The target is a bacterial ubiquitin-like domain-containing protein.

Target sequence: MGKVRVTIMDTTGSKSQEASLPDDAPVRRIVAKLVQMMSLPTTGPDGQPMSYKFHHKASGTQLTDEQTLADANVQDGDVLRLQPEITAGRAIG

Starting antibody Fv: VH: QVQLVQSGAEVKKPGASVKVSCKASGYTFTDYAMNWVRQAPRQGLEWMGMINPYSGNTRYAQKFKDRVTMTRDTSTSTVYMELSSLRSEDTAVYYCARSGVDMENPAMEYWGQGTLVTVSS VL: DIVMTQTPLSLSVTPGQPASISCRSSESLVDDLGYTLLYWYLHKPGQPPQLLIYLVSNRFSGVPDRFSGSGSGTDFTLKISRVEAEDVGVYYCMQNLQDPYTFGGGTKVEIK

Predicted structure:
């Protein structure tokens, strides 16, 4: 299993930590595991479901759920920000 | 150097509560989950639950859910475990143990020295 | 709860001889990312438990290379290639795939 060492930042950018992540797993599974391990909130202030996405700082792009870190060319030392995606009663296409 | 220093031994009567502290040093306190594990005399190890010190969120083993409360104080880098409605079978050594959040890293890799809690009439 | 079953309950080993400890889980310990969440701890008298092996086969920092772990799915083994006096204690396997985290019942290793 290939892996990449990254810095994971929270939504505010004020807290970060280094992590070794698999480079060949779908982003959605990596994010789900981090949410569990870090005990991140899964509901917004209004009680609506909340999910998280990776923002890849070096490329300026948000990673899709189905791509891998290898697909996104994430390198050792890169920063990934966990960004909440709140679905306040609206479908997002 | 990672250190977890626990509060001293306690003797309690049935029905009382006990609050055990675990002071962390040598690392960024809010980056790691803290577990509580106990061992009764001549018994194995039993996980009680965990707290994320950054958020304050907790997860408790169902067996203890109604009697255990875990809290933390980030200003002193200290976690607390409080067990209420004590019974004689709660006599045990209670340990705090740190876990990382990295998928490739160890779990419960550093442990406190343990706190003996004796429950007797 | 995932039940962790260790065998044997105790071992008496001549110094310098190998030892082997088995751990069997009631369910697969493989997570959605392909990691197998199985750990080995040693609890020496008068000390807190110490981590020996994480994720089946990785030795924790400072653990001698005479300790090795193996296995997959539900069946796991800890081996000590040459038992030394300092290896005396109770060995536990543990899973953290799901709450509650559970330990095996322990295997006591003694010299002689």
């Amino acid at each position: 299993m290939g892996k990449v060492r990254v810095t994971i930042m929270d939504t505010t950018g004020s807290k970060s930590q280094e992590a070794s992540l698999p480079d060949d797993a779908p982003v959605r599974r990596i994010v789900a595991k981090l949410v569990q391990m870090m005990s991140l909130p899964t509901t917004g202030p209004d009680g609506q479901p909340m999910s998280y996405k990776f923002h890849h700082k070096a490329s300026g792009t948000q990673l899709t759920d189905e791509q891998t870190l290898a697909d996104a060319n994430v390198q050792d030392g890169d920063v990934l920000r966990l960004q909440p995606e709140i679905t306040a009663g609206r479908a997002i296409g | 150097q990672v250190q977890l220093v626990q509060s001293g031994a306690e003797v309690k009567k049935p029905g009382a509560s006990v609050k055990v502290s675990c002071k962390a040093s040598g690392y960024t306190f809010t980056d790691y989950a803290m577990n509580w594990v106990r061992q009764a005399p001549r018994q194995g190890l039993e996980w009680m639950g965990m707290i994320n010190p950054y958020s304050g969120n907790t997860r408790y083993a169902q067996k203890f859910k109604d009697r255990v409360t875990m809290t933390r104080d980030t200003s002193t880098s200290t976690v607390y475990m409080e067990l209420s409605s004590l019974r004689s079978e709660d006599t045990a050594v209670y340990y705090c143990a740190r876990s990382g959040v990295d998928m490739e890293n160890p779990a419960m890799e550093y442990w406190g020295q343990g706190t003996l809690v004796t429950v007797s009439s | 709860d995932i039940v962790m079953t260790q065998t044997p309950l105790s071992l008496s080993v001549t110094p310098g001889q190998p030892a082997s400890i088995s751990c069997r889980s009631s369910e697969s310990l493989v997570d959605d990312l392909g990691y197998t969440l199985l750990y080995w701890y040693l609890h020496k008298p008068g000390q807190p438990p110490q981590l020996l092996i994480y994720l089946v086969s990785n030795r924790f920092s400072g653990v001698p290379d005479r300790f090795s772990g193996s296995g997959s799915g539900t069946d796991f083994t800890l081996k000590i290639s040459r038992v030394e006096a300092e290896d005396v204690g109770v060995y536990y396997c543990m899973q953290n795939l799901q709450d509650p985290y559970t330990f095996g019942g322990g295997t006591k290793v003694e010299i002689k």

All structures and outcomes here come from comparing computed models, not from measurement.

The H:V101M/L:Y35V variant is predicted to bind less strongly than the starting design, which remains the template. (H: and L: mark the antibody's heavy and light chains, target residues have no prefix, and each chain is numbered sequentially.) H:V101, in CDR-H3, rests against M37 and M38, and L:Y35, in CDR-L1, against M1. Methionine may crowd the first site, or valine fall short at the second, but the variant cannot be placed reliably.

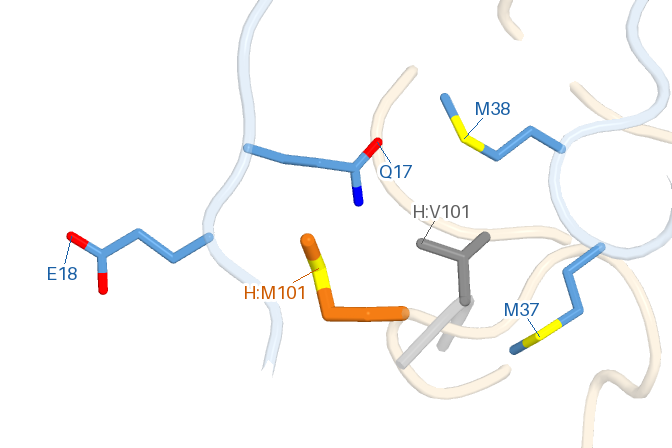
H:V101M laid onto the template's pose, with the old side chain in gray, the new one in orange and target residues Q17, E18, M37 and M38 in blue. Here and below, any dashes link polar atoms that lie close in one sampled model; the text follows the consensus of the predictions, so the two can differ.

For L:D32Q, the computed consequence is a loss in binding. This CDR-L1 aspartate hydrogen-bonds to R29 through its backbone, which glutamine could also do, so the contact does not explain the result. The variant's pose is uncertain, though a negative charge near R29 and K33 may matter.

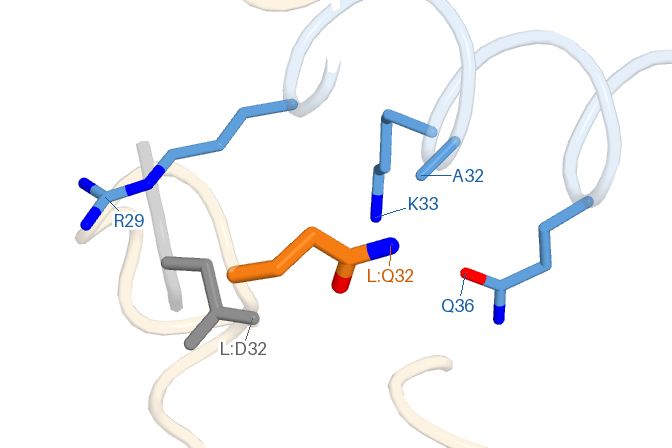
L:D32Q beside target residues R29, A32, K33 and Q36.

Against the target, L:D32S/L:Y35F is predicted to perform worse than the template. Serine removes the charge near R29, while phenylalanine keeps the ring that meets M1 but drops its hydroxyl. No dependable complex emerges, and either replacement could be responsible.

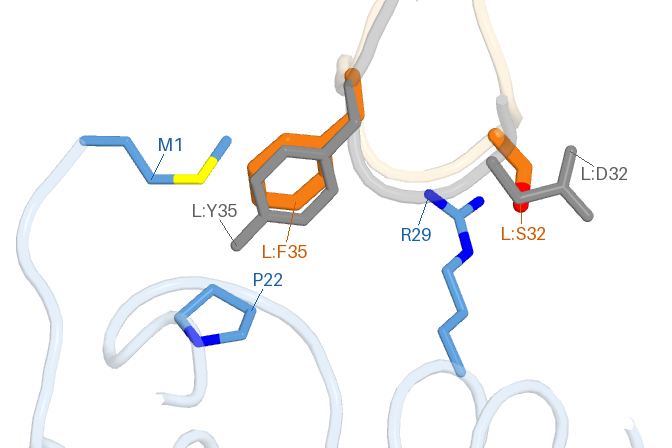
L:D32S/L:Y35F laid onto the template's pose, near target residues M1, P22 and R29.

The L:L33E variant is expected to bind less strongly. The CDR-L1 leucine lies against R29 and K33, whose charged tips sit on long hydrocarbon stems. Glutamate complements their charge but yields no settled pose, suggesting that nonpolar contact with the stems matters more here.

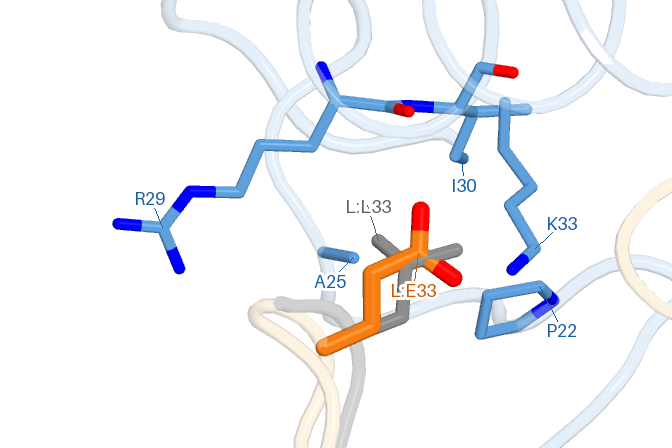
L:L33E laid onto the template's pose, near target residues R29, I30 and K33.

H:V101A brings a predicted loss in complex formation. Alanine lacks the branches with which valine reaches M37 and M38. Its own contacts are uncertain, but it plausibly leaves these methionines less well covered.

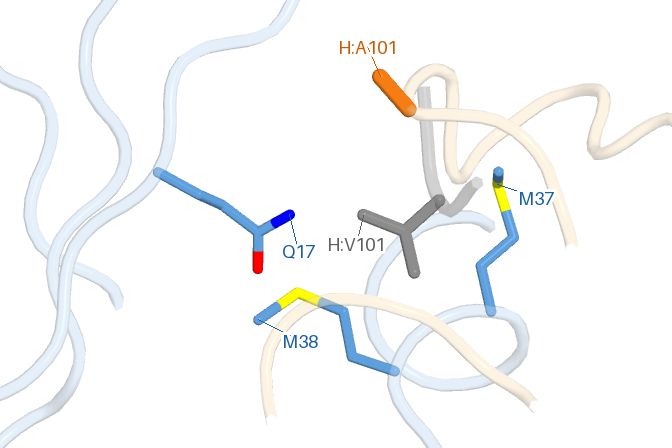
H:V101A laid onto the template's pose, near target residues Q17, M37 and M38.

In the models, H:N52F performs about on par with the template. The CDR-H2 asparagine hydrogen-bonds to the M38 backbone and touches S39, whereas phenylalanine leans on M38. The pose shifts, bringing H:R59 against S39 while parting L:D31 and L:L33 from K33, and L:Y35 from M1. Gains and losses appear to cancel, and the replacement is not kept.

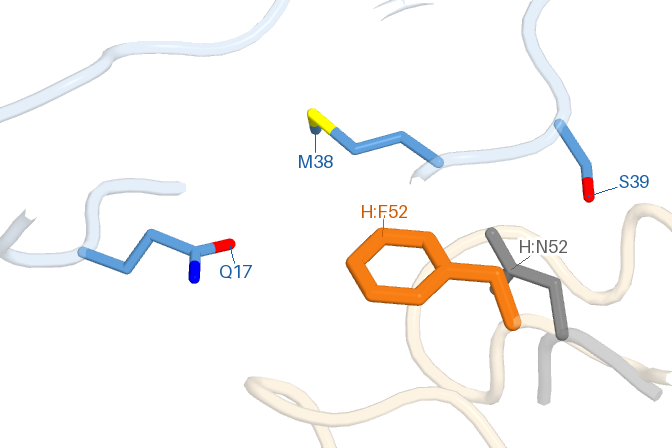
H:N52F beside target residues Q17, M38 and S39.

The H:E104S variant is predicted to bind less tightly. This CDR-H3 glutamate lies against K3 and S20 and forms a salt bridge with K3. Short, neutral serine probably supplies neither the reach nor the attraction, although its placement is unresolved.

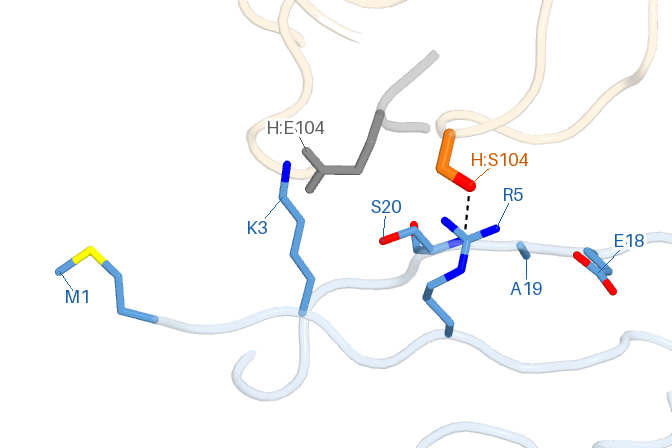
H:E104S with target residues including K3, R5 and S20.

For H:D31N/L:Y35N, the modelled effect on binding is a loss. H:D31, in CDR-H1, forms a salt bridge with K15 and touches Q17. The replacements remove both that charge and the ring against M1, and without a trustworthy pose the structural cause stays open.

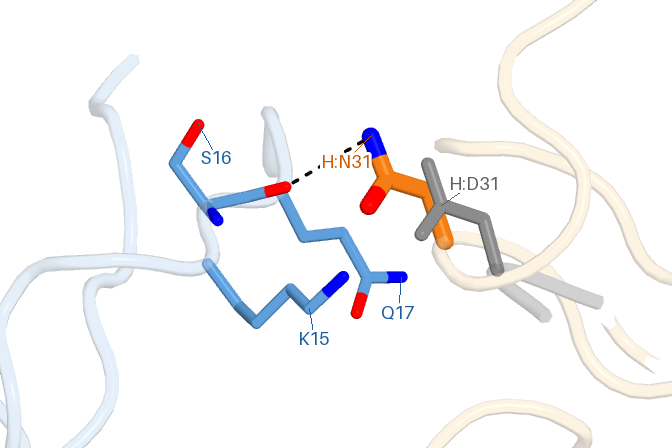
H:D31N beside target residues K15, S16 and Q17.

H:Y54Q/H:M103Y is computed to fare worse than the template. H:Y54, in CDR-H2, hydrogen-bonds to D10 and rests on K15, while H:M103, in CDR-H3, nestles among L21, I30, K33 and L34. A rigid tyrosine may fit that largely nonpolar pocket less well than flexible methionine, but the variant's geometry is uncertain and the glutamine could also contribute.

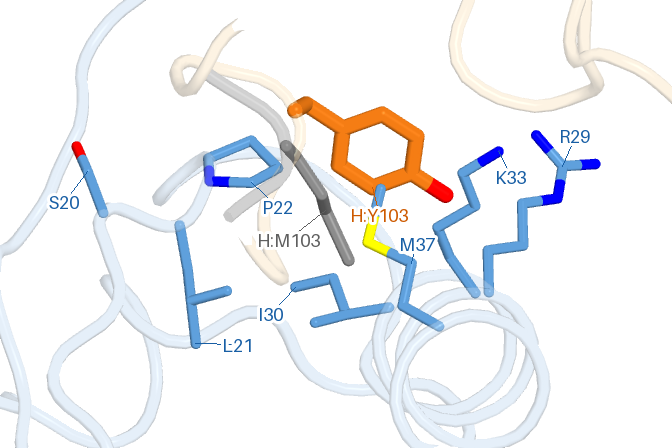
H:M103Y among target residues including L21, I30, K33 and M37.

The H:D31N variant is expected to bind less strongly, so the starting design remains the template. Asparagine preserves aspartate's size but cannot form the salt bridge with K15. No convincing pose results, which suggests that this template depends on the charge pair.

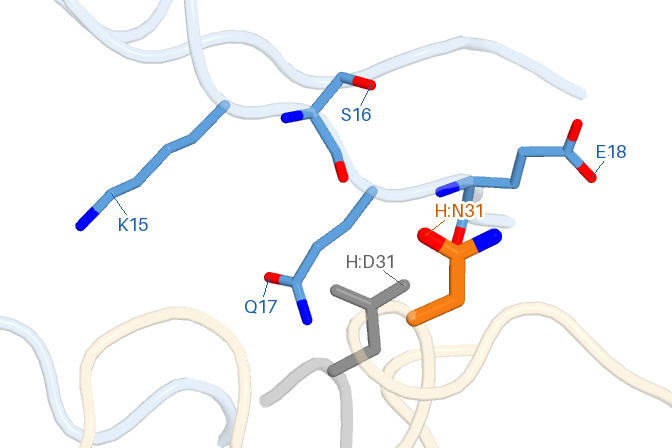
H:D31N with target residues K15, S16, Q17 and E18.

For H:Y32F/H:A33L, the predicted consequence is a gain in binding, and the variant becomes the template. Neither original CDR-H1 residue touches the target steadily. Now phenylalanine grazes Q17, and leucine grazes Q17 and M37. The backbones of H:T30 and H:D31 gain hydrogen bonds to Q17 and H:Y54 settles against D10, although H:E104 loses its salt bridge with K3. The more hydrophobic pair may act mainly by seating the loop better, and neither replacement can be credited alone.

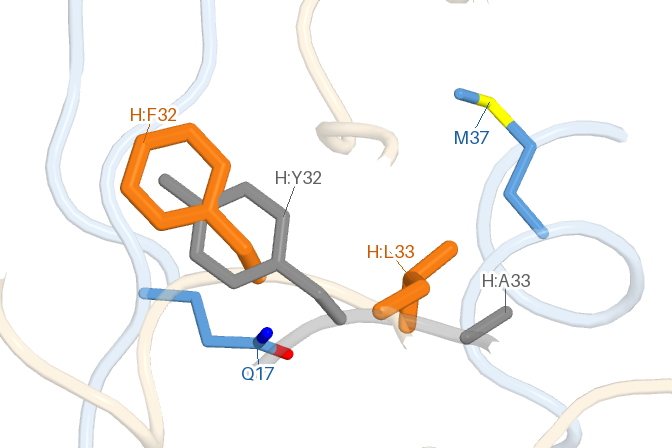
H:Y32F/H:A33L beside target residues Q17 and M37.

Against the target, L:Y35F/L:D99N is predicted to perform far worse than the new template. L:Y35 meets M1, while L:D99, in CDR-L3, only brushes Q36. Removing a hydroxyl and a charge leaves no reliable pose, an effect these modest contacts do not explain.

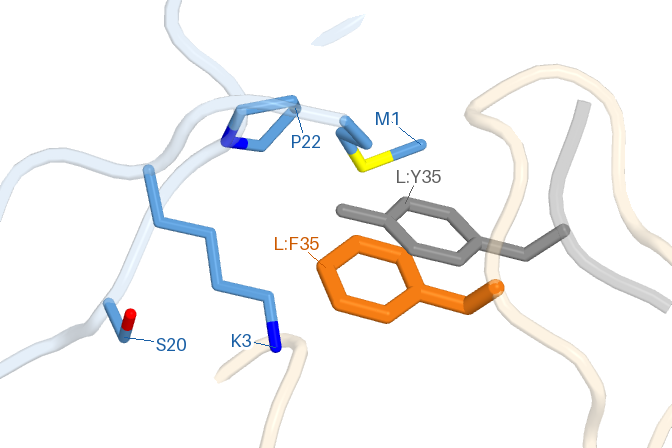
L:Y35F beside target residues M1, K3, S20 and P22.

The H:M50Q/L:L33D variant is modelled as binding far less strongly. H:M50, in CDR-H2, lightly touches M37 and S39, and glutamine retains only the touch on M37. At L:33, aspartate forms salt bridges with R29 and K33 but gives up leucine's packing against I30 and K33. Elsewhere, H:Y54 loses hold of D10, H:R59 loses a hydrogen bond to S39, and H:D31 approaches the like charge of E18. As with L:L33E, charge seems a poor substitute for nonpolar contact, though H:M50Q may share the blame.

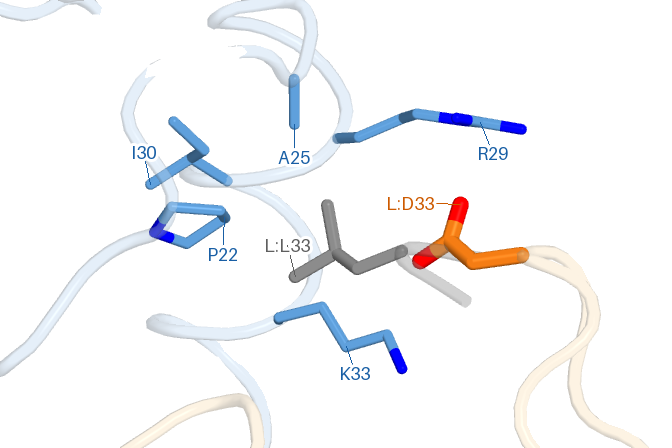
L:L33D with target residues including R29, I30 and K33.

On the template carrying H:Y32F/H:A33L, H:D31N gives a computed gain in binding and is carried forward. Here the aspartate's steady contact is a hydrogen bond from its backbone to Q17. Asparagine instead rests against E18 and bonds to that residue's backbone. H:Y54 trades its former D10 contacts for a bond to the D10 backbone and packing against S16 and Q17. The same replacement is unfavorable in the starting design, so context matters: a neutral amide probably suits acidic E18 once the loop no longer relies on pairing with K15.

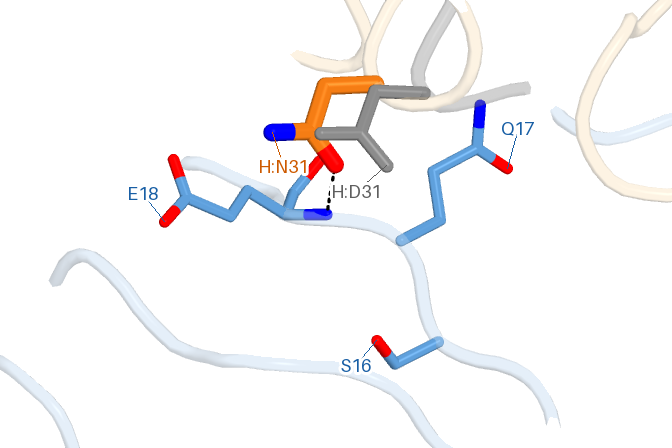
H:D31N beside target residues S16, Q17 and E18.

H:Y54N is predicted to perform better than the template and is kept. Tyrosine bonds to the backbones of D10 and K15 and lies against K15, S16, Q17 and M38. Asparagine bonds to the S16 backbone and retains contact with Q17, while H:R59 gains packing against Q36. A compact amide may fit the target's strand more comfortably than a bulky ring, despite touching less of the surface.

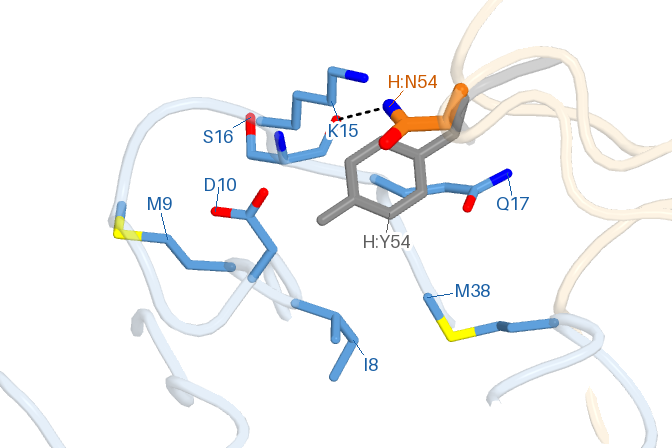
H:Y54N with target residues including D10, K15, S16, Q17 and M38.

The best design overall carries H:D31N/H:Y32F/H:A33L/H:Y54N. It has a confidently modelled interface and is predicted to bind far better than the starting design.

Its sequence: VH: QVQLVQSGAEVKKPGASVKVSCKASGYTFTNFLMNWVRQAPRQGLEWMGMINPNSGNTRYAQKFKDRVTMTRDTSTSTVYMELSSLRSEDTAVYYCARSGVDMENPAMEYWGQGTLVTVSS VL: DIVMTQTPLSLSVTPGQPASISCRSSESLVDDLGYTLLYWYLHKPGQPPQLLIYLVSNRFSGVPDRFSGSGSGTDFTLKISRVEAEDVGVYYCMQNLQDPYTFGGGTKVEIK

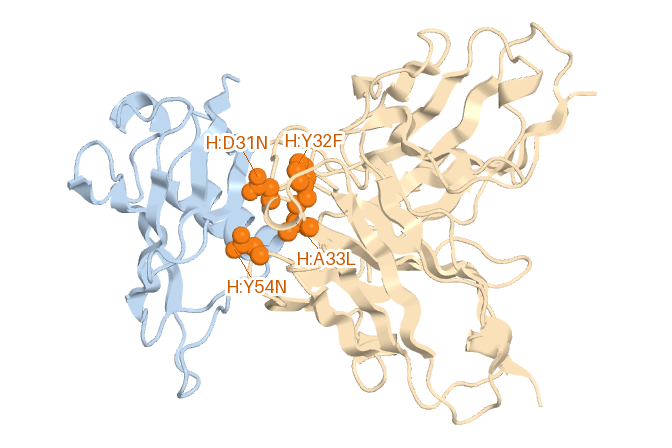
The whole final complex, with the target in pale blue, the binder in pale orange and side chains that differ from the start as orange spheres.

The predictions favor a binder that meets the target's strand from S16 to S20 with hydrogen bonds and its neighboring helix with nonpolar side chains. Along the strand, they prefer small neutral amides at H:31 and H:54, in the company of hydrophobic H:F32 and H:L33. At the center, H:V101 and H:M103 bond backbone to backbone with S20, the branched valine covering A19 and M38 and the flexible methionine reaching among L21, I30, L34 and M37. H:N52, H:N57 and H:R59 add hydrogen bonds to the backbones of M38, S39 and Q36, respectively.

On the light chain, the models favor leucine at L:33 against R29 and K33, with acidic L:D31 and L:D32 nearby. Tyrosine at L:35 is prudent to retain, although it is only ever replaced alongside other residues. The predictions argue against an acid at L:33, against shrinking H:V101 or H:E104, and against neutralizing H:D31 while the interface still depends on its salt bridge with K15.